# Side-chain replacements in a nanobody against a head-tail connector protein

The surface that the nanobody covered on its target, a head-tail connector protein from Bacteroidaceae, was largely helical and rich in acidic side chains, with loops and the amino terminus along its edges. Every structure and binding outcome described here came from computation, and none from experiment.

Target sequence: MYISVDDLKRHLNIDYDEDDQYLTDLIDAAESAIELYIQQPLSNLADDDGNLPSDLKMAVRILAGGFYANREPAAFAASSEIPYGLTFLLIQRRKLS

Starting nanobody: QVQLVESGGGLVQAGGSLRLSCAASGSTSSIIRMGWYRQAPGKQRDFLAVILRIGILLYADSVKGRFTISRDNAKNTAYLQMNSLKVEDTAVYYCAAYTLTDGGKTYWGQGTQVTVSS

The two are predicted to dock like this:
């Protein structure tokens, strides 16, 4: 994972541990939805240290935060739709087949 | 520490089918996502399909309706059923496993060649 649970907790202002496994699954869903949108694995875009560019890290935080706010990550991921406000962060990294 | 071994690749005629398998061993309880990717010569890896621990399935548009990902948790094995194969599907197919370990690690298999002839 390119974003830690602690990173997401700071983003969402969460100060308890009870949701840590749930937050882990939300990060995983967000990364997977981004990979689908850009048509490539995130590892193609990571640096030699395994870090994503800052815009992709922010996209993961925002998307996972959206899933947390709605408590329905399956519905978002199944639709394969990225919220319009995130597409401008992702479109330049989309592979064209 | 996870090891992945792909199998099931080979030569097939266009319109044919193949089933790929990815057997995971080692610390398999840490796996939260398994996925299939492919790489044609001179290109970067493409996303094909993932199956998440929470039951979500995602497919690239280019394979939706033709490919099916599944997972047998008892065997720690992911499958990719590939139907209606096209010459454009020719690539090395890679399995990936994403883990819960600190910092999160992605493990890759060595790949299996799929060649679709017309």
């Amino acid at each position: 994972m390119y974003i830690s649970v602690d990173d997401l907790k700071r983003h969402l202002n969460i100060d308890y541990d009870e949701d840590d496994q749930y937050l882990t699954d939300l990060i995983d869903a967000a990364e997977s939805a981004i990979e689908l949108y850009i048509q490539q694995p995130l590892s193609n875009l990571a640096d030699d240290d395994g870090n994503l560019p800052s815009d992709l890290k922010m996209a993961v935080r925002i998307l996972a935060g959206g899933f947390y706010a709605n408590r329905e990550p399956a519905a978002f991921a199944a639709s394969s739709e990225i919220p319009y406000g995130l597409t401008f962060l992702l479109i330049q990294r989309r592979k064209l087949s | 520490q996870v090891q992945l071994v792909e199998s099931g690749g080979g030569l097939v005629q266009a319109g044919g089918s193949l089933r790929l398998s990815c057997a995971a061993s080692g610390s398999t309880s840490s796996i939260i996502r398994m996925g299939w990717y492919r790489q044609a010569p001179g290109k970067q890896r493409d996303f094909l399909a993932v199956i998440l621990r929470i039951g979500i399935l995602l497919y690239a548009d280019s394979v939706k309706g033709r490919f099916t990902i599944s997972r047998d948790n008892a065997k720690n094995t992911a499958y990719l059923q590939m139907n209606s194969l096209k010459v454009e599907d020719t690539a090395v197919y890679y399995c990936a496993a994403y883990t819960l370990t600190d910092g999160g690690k992605t493990y890759w298999g060595q790949g299996t060649q799929v060649t679709v002839s017309s």

Residues are numbered sequentially along each chain, without an antibody numbering scheme. Each candidate was made from and compared with the parent, meaning the best design up to that point.

## 1. Candidate R33K/I54N

By the model's reckoning, R33K/I54N was a far weaker binder than the parent. Binder R33 had formed salt bridges with target D28, E31 and E35 and a hydrogen bond with S32, while binder I54 lay against target D25. The candidate had no reliable placement. Lysine keeps the charge but may not reproduce the network of arginine's broad guanidinium group, although I54N could also have been responsible.

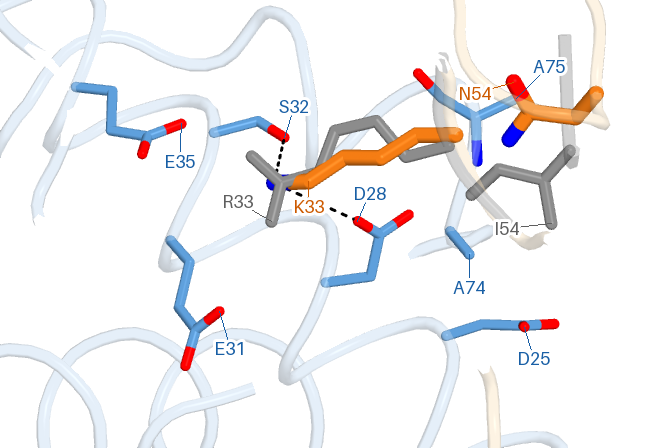
R33K/I54N near target D25, D28, E31 and E35, with old side chains in gray, new ones in orange and target residues in blue. Throughout, dashed lines are the polar contacts of just the one model drawn; the text counts only contacts that most of the models share.

## 2. Candidate I32L/Y98L/L100V

When I32L/Y98L/L100V was introduced, predicted affinity rose, and the candidate became the parent. Binder Y98 had only grazed target E35, whereas L98 packed against target M1 and D28. Binder residue 32 kept target D28 and traded M1 for T24, which binder residue 100 now scarcely reached. The new packing may have outweighed the loss of the salt bridge from binder R33 to target E31.

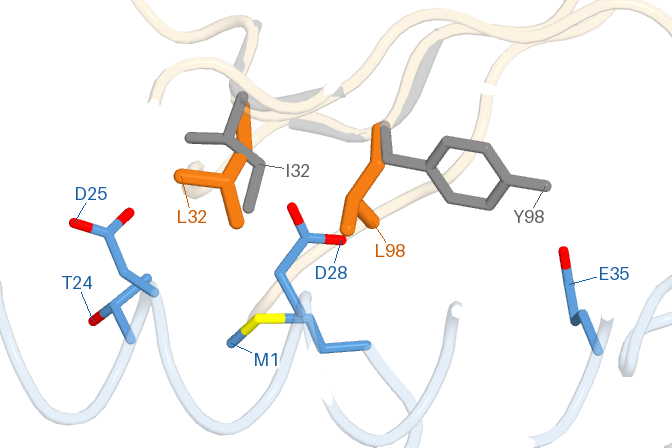
I32L and Y98L beside target M1, T24, D28 and E35.

## 3. Candidate L32I/L52F/L57A

Carrying L32I/L52F/L57A, the binder was expected to attach far less firmly. In the parent, L32 met target T24 and D28, L52 met target D28 and A29, and L57 made no lasting contact. No trustworthy complex emerged. Since the starting nanobody had accommodated I32, crowding by phenylalanine or a change in CDR2 shape seemed likelier causes.

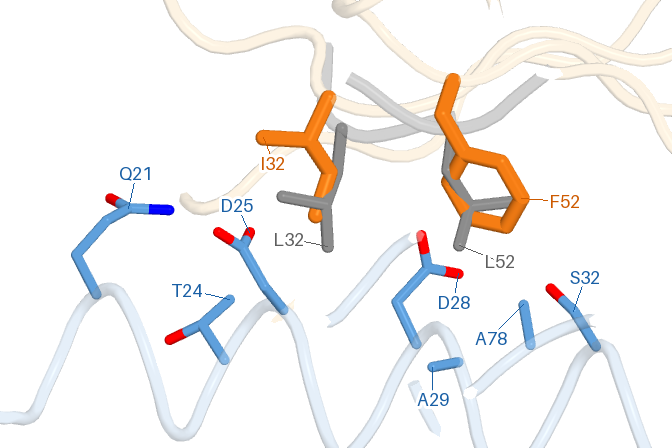
L52F and L32I with target T24, D28 and A29.

## 4. Candidate R33V/I54Y/I56Y

Following R33V/I54Y/I56Y, modelled binding was greatly reduced, and the binder's position became uncertain. Valine could not supply the salt bridges from binder R33 to target D28 and E35, a plausible cause. The tyrosines confounded that reading, since one replaced I54 against target D25 and the other replaced I56, which had no stable contact.

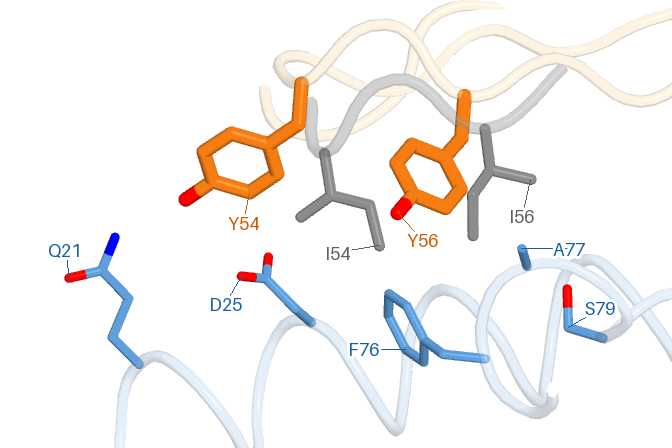
I56Y and I54Y, laid onto the parent's pose, near target D25, F76 and A77.

## 5. Candidate I54W/L98K

The model judged I54W/L98K a much weaker binder than the parent and could not place it convincingly. Tryptophan may have been too large for the space that binder I54 occupied beside target D25. Lysine, meanwhile, put a charge where binder L98 had packed against target M1 and D28.

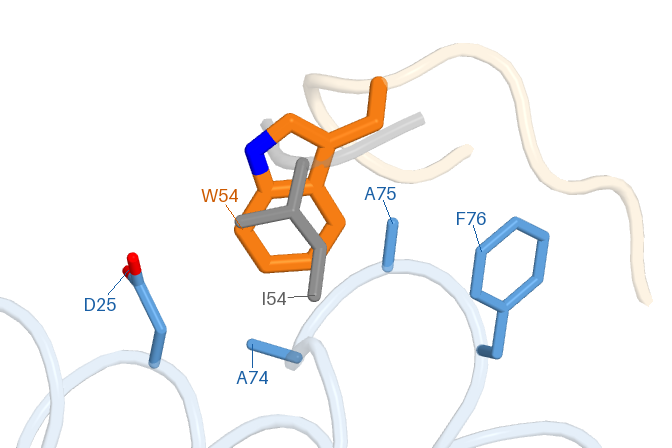
I54W beside target D25, A74, A75 and F76.

## 6. Candidate I56W/L98F

With I56W/L98F in the binder, predicted affinity fell sharply. Binder W56 reached target F76 and A77, where isoleucine had made no steady contact, but binder F98 gave up target M1 and D28 and merely brushed E35. Framework Y37 and F47 also lost their packing against target E35, and F47 its backbone hydrogen bond to target Q39. The added contacts apparently did not repay these losses.

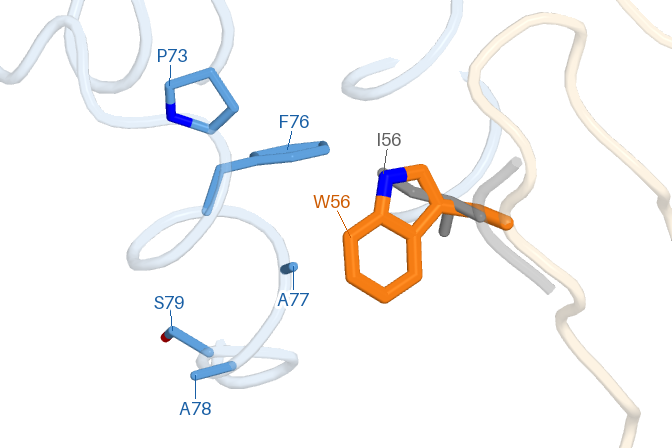
I56W with target P73, F76, A77 and S79.

## 7. Candidate L32S/L58W/L98Q

Bearing L32S/L58W/L98Q, the binder was predicted to hold far less firmly, and no dependable arrangement was found. Polar side chains replaced the leucines that together covered target M1, T24 and D28, while a bulky indole replaced binder L58 against target S32 and L36. Either lost packing or crowding could have been at fault.

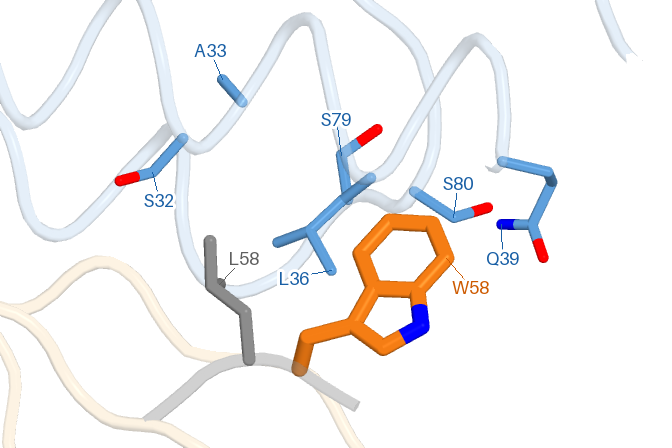
L58W near target S32, A33, L36 and Q39.

## 8. Candidate Y59F/D102I

Following Y59F/D102I, computed binding was enhanced, and both replacements were carried forward. Binder D102 had lacked a regular partner, whereas I102 packed against target M1 and S4. Binder residue 59 only skimmed target L36 in either form, so the hydrophobic addition to CDR3 was the likelier contributor, though it was not tested alone. Elsewhere, binder L32 gained target M1, and binder R33 regained target E31 but lost its hydrogen bond to S32. Framework Y37 released target E35.

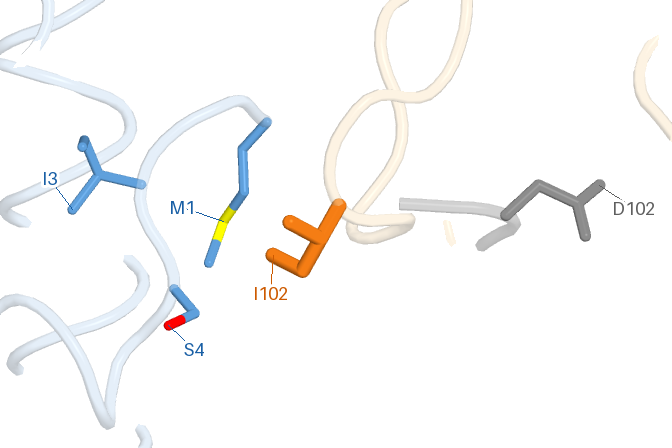
D102I beside target M1, I3 and S4, with the old binder laid onto the new pose.

## 9. Candidate L52P/T99L/T106E

By the model's estimate, L52P/T99L/T106E was a stronger binder, and it became the parent. Binder P52 kept leucine's contacts with target D28 and A29 and added S32. Binder R33 shifted its packing from target D28 to E31 and S32 and gained a backbone hydrogen bond to D28, suggesting that compact proline allowed a closer fit to the helix. Binder L99 retained the backbone bond to target M1, although binder L98 lost its packing there. Binder E106 preserved a hydrogen bond to target S43 but lay near the like charge of E35, so not every replacement necessarily helped.

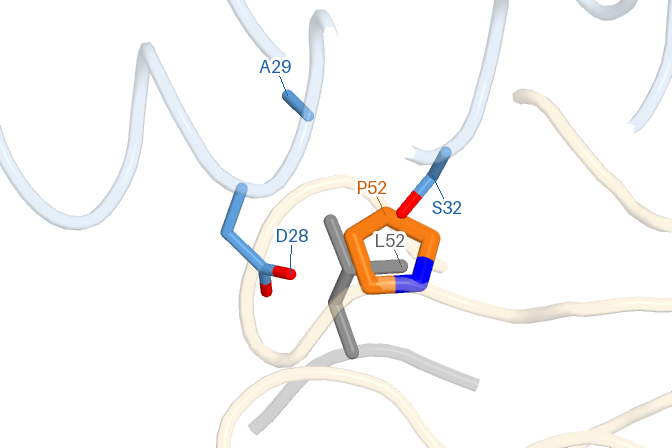
L52P with target D28, A29 and S32.

## 10. Candidate L32F/I102K

When L32F/I102K was introduced, predicted affinity dropped steeply, leaving no credible complex. Binder L32 had touched target M1, T24 and D28, and binder I102 had touched target M1 and S4. A larger ring and a charged side chain may both have disturbed the aliphatic packing around that methionine.

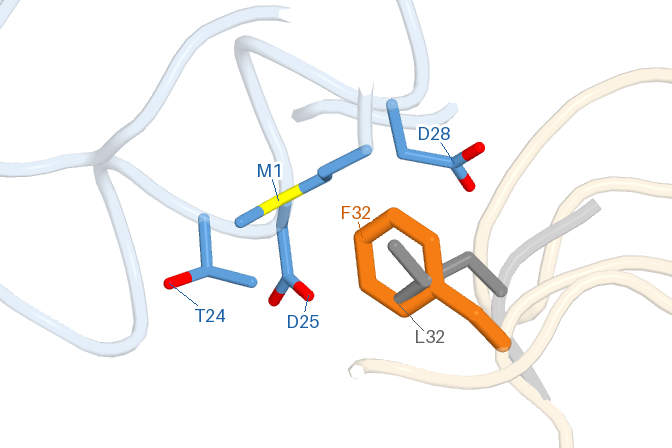
L32F among target M1, T24, D25 and D28.

## 11. Candidate L58I/G104A/K105H

Carrying L58I/G104A/K105H, the binder was expected to attach less firmly. Binder I58 packed against target S32 and L36, where leucine had by then only grazed A77. Binder A104 exchanged glycine's backbone hydrogen bond to target Y2 for packing, and binder residue 105 lost a faint contact with the same tyrosine. The hydrogen bond may have been worth more than the added packing.

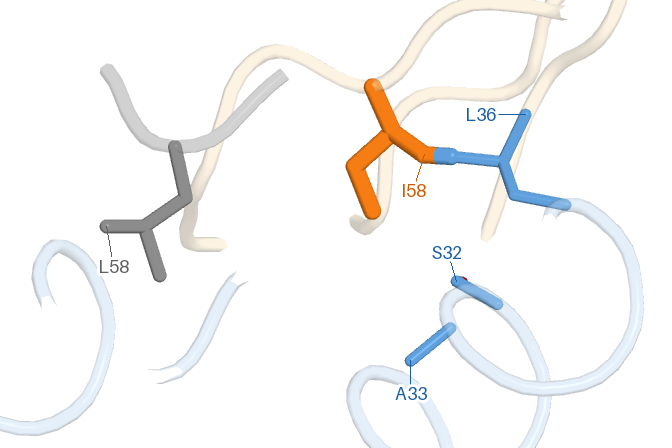
L58I near target S32, A33 and L36, with the old binder laid onto the new pose.

## 12. Candidate R53Y/G104R

After R53Y/G104R, modelled binding was greatly reduced. Binder Y53 kept the backbone hydrogen bond to target D28 but forfeited the salt bridge to D25, while binder R104 preserved the backbone bond to target Y2. Binder L32 and P52 also slipped from target T24 and A29, respectively. The missing charge pair probably contributed, though the effect of replacing glycine could not be separated from it.

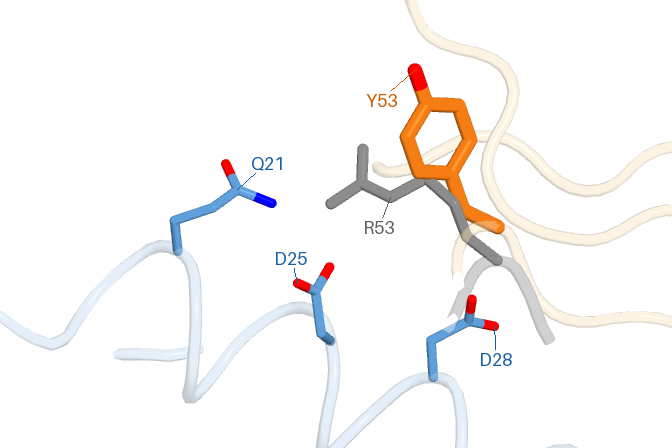
R53Y beside target Q21, D25 and D28.

## 13. Candidate R33D/L99M/K105F

The model rated R33D/L99M/K105F far weaker than the parent and gave it no settled orientation. Aspartate put a negative charge where binder R33 had paired with target D28, E31 and E35, making repulsion a likely explanation. Binder L99 had bonded to target M1 through its backbone, and binder K105 had hardly reached target Y2, so those side chains seemed less important.

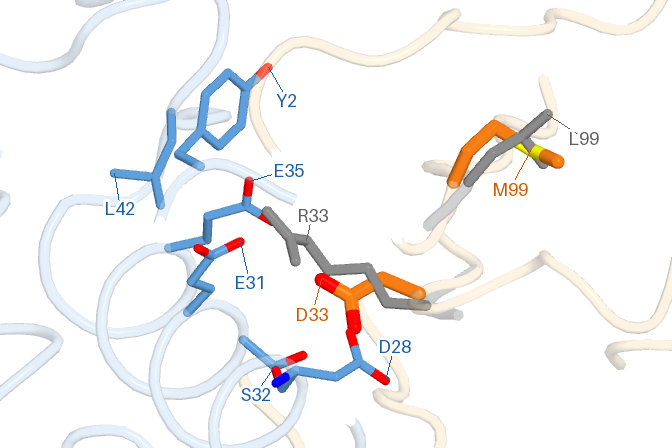
R33D and L99M, laid onto the parent's pose, with target Y2, D28, E31 and E35.

## 14. Candidate V50P/R53A/L58P

With V50P/R53A/L58P in the binder, predicted affinity fell. Binder P50 kept target S32 but lost L36, binder A53 lost the salt bridge to target D25, and binder P58 exchanged a glancing contact with target A77 for packing against S79. The first two losses plausibly explained the decline. It was milder than with R53Y/G104R, suggesting that the salt bridge alone did not account for that earlier result.

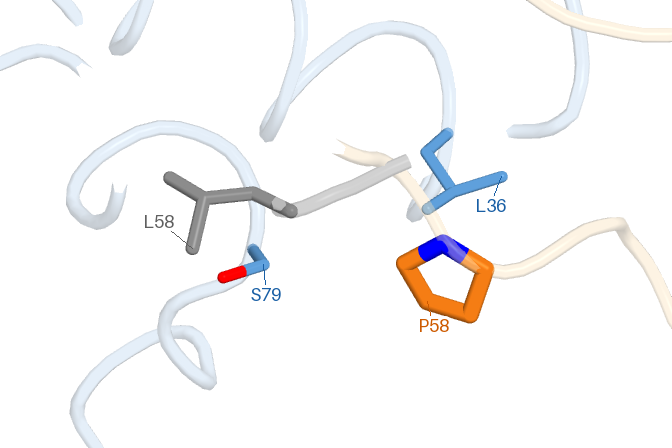
L58P near target L36 and S79, with the old binder laid onto the new pose.

## 15. Candidate L32I/I51Y/L58F

Bearing L32I/I51Y/L58F, the binder was predicted to attach much less firmly and could not be positioned reliably. Binder L32 had packed against target M1, T24 and D28, but binder I51 and L58 had only brushed target S32 and A77, respectively. These contacts did not reveal the cause.

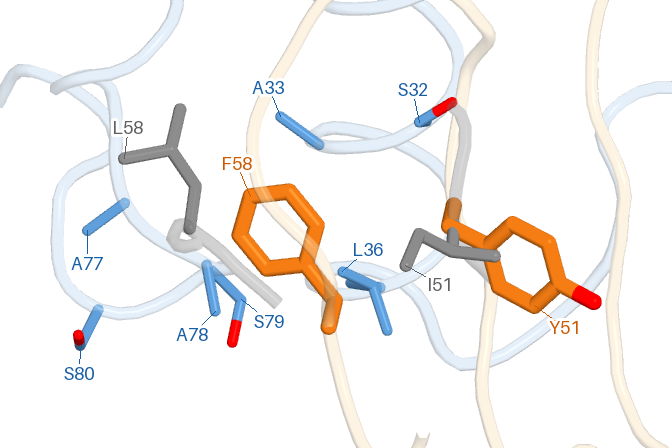
L58F and I51Y, laid onto the parent's pose, near target S32, L36 and A77.

## 16. Candidate R33Q/L58Y/T101F

Following R33Q/L58Y/T101F, computed binding was severely reduced, with no well-defined complex. Neutral glutamine can donate hydrogen bonds but could not replace the salt bridges from binder R33 to the acidic helix. The new rings may have added strain at binder position 58, near target A77, and at position 101, whose backbone had bonded to target M1.

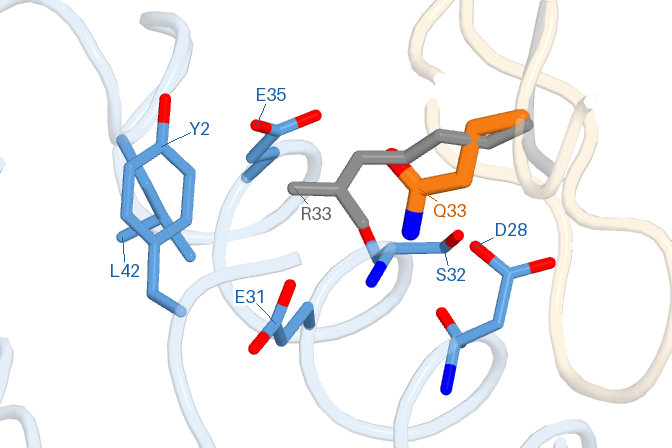
R33Q, laid onto the parent's pose, with target D28, E31, S32 and E35.

## 17. Candidate R33L/R53Q/L58G

By the model's reckoning, R33L/R53Q/L58G was a far weaker binder, and its placement was unresolved. Both arginines that had paired with target D25, D28, E31 and E35 were gone. This probably mattered more than the slight contact between binder L58 and target A77.

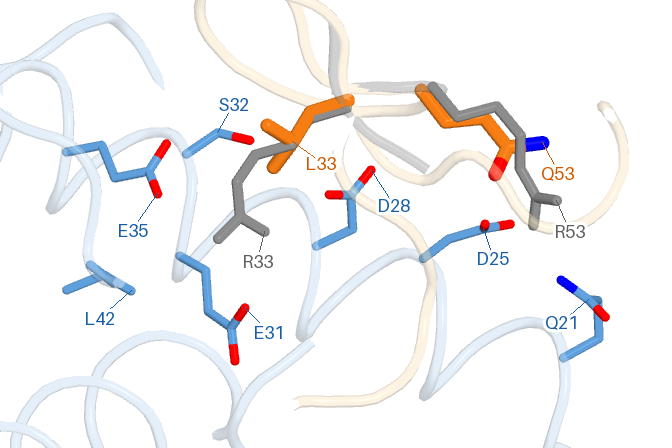
R33L and R53Q, laid onto the parent's pose, with target D25, D28, E31 and E35.

## The resulting design and the target's preferences

Candidate 9 was the best design overall and was predicted to bind far more strongly than the starting nanobody. It carried I32L/L52P/Y59F/Y98L/T99L/L100V/D102I/T106E.

Final nanobody: QVQLVESGGGLVQAGGSLRLSCAASGSTSSILRMGWYRQAPGKQRDFLAVIPRIGILLFADSVKGRFTISRDNAKNTAYLQMNSLKVEDTAVYYCAALLVTIGGKEYWGQGTQVTVSS

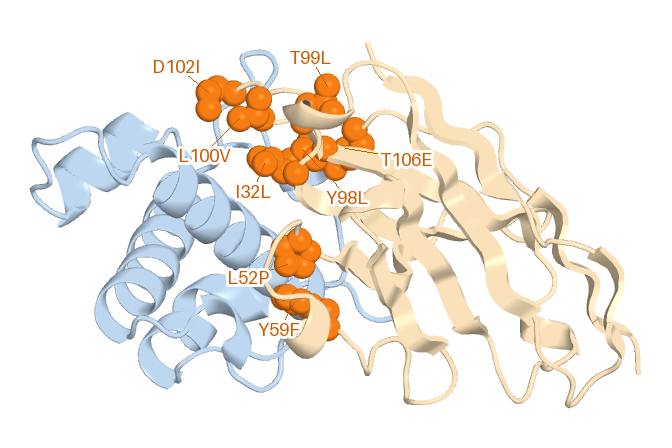
The final complex, with the target in pale blue, the binder in pale orange and side chains that differ from the start as orange spheres.

Because replacements always came in groups, the preferences of single positions remained inferences. Against the acidic helix, the predictions favored arginine at binder position 33, facing target D28, E31 and E35, and at position 53, facing target D25. Around these charges they favored modestly sized nonpolar side chains, namely binder L32, V50, P52 and I54, with framework Y37 and F47 covering the target from E35 to P41.

At the target's amino terminus, they favored a CDR3 that packed V100 and I102 against target M1, bonded to it through the backbone of positions 99, 101 and 103, and retained G104 beside target Y2. They disfavored candidates that replaced either arginine, put polar or charged side chains at binder positions 32, 98 or 102, or introduced aromatic bulk at positions 32, 52, 54, 56 or 58.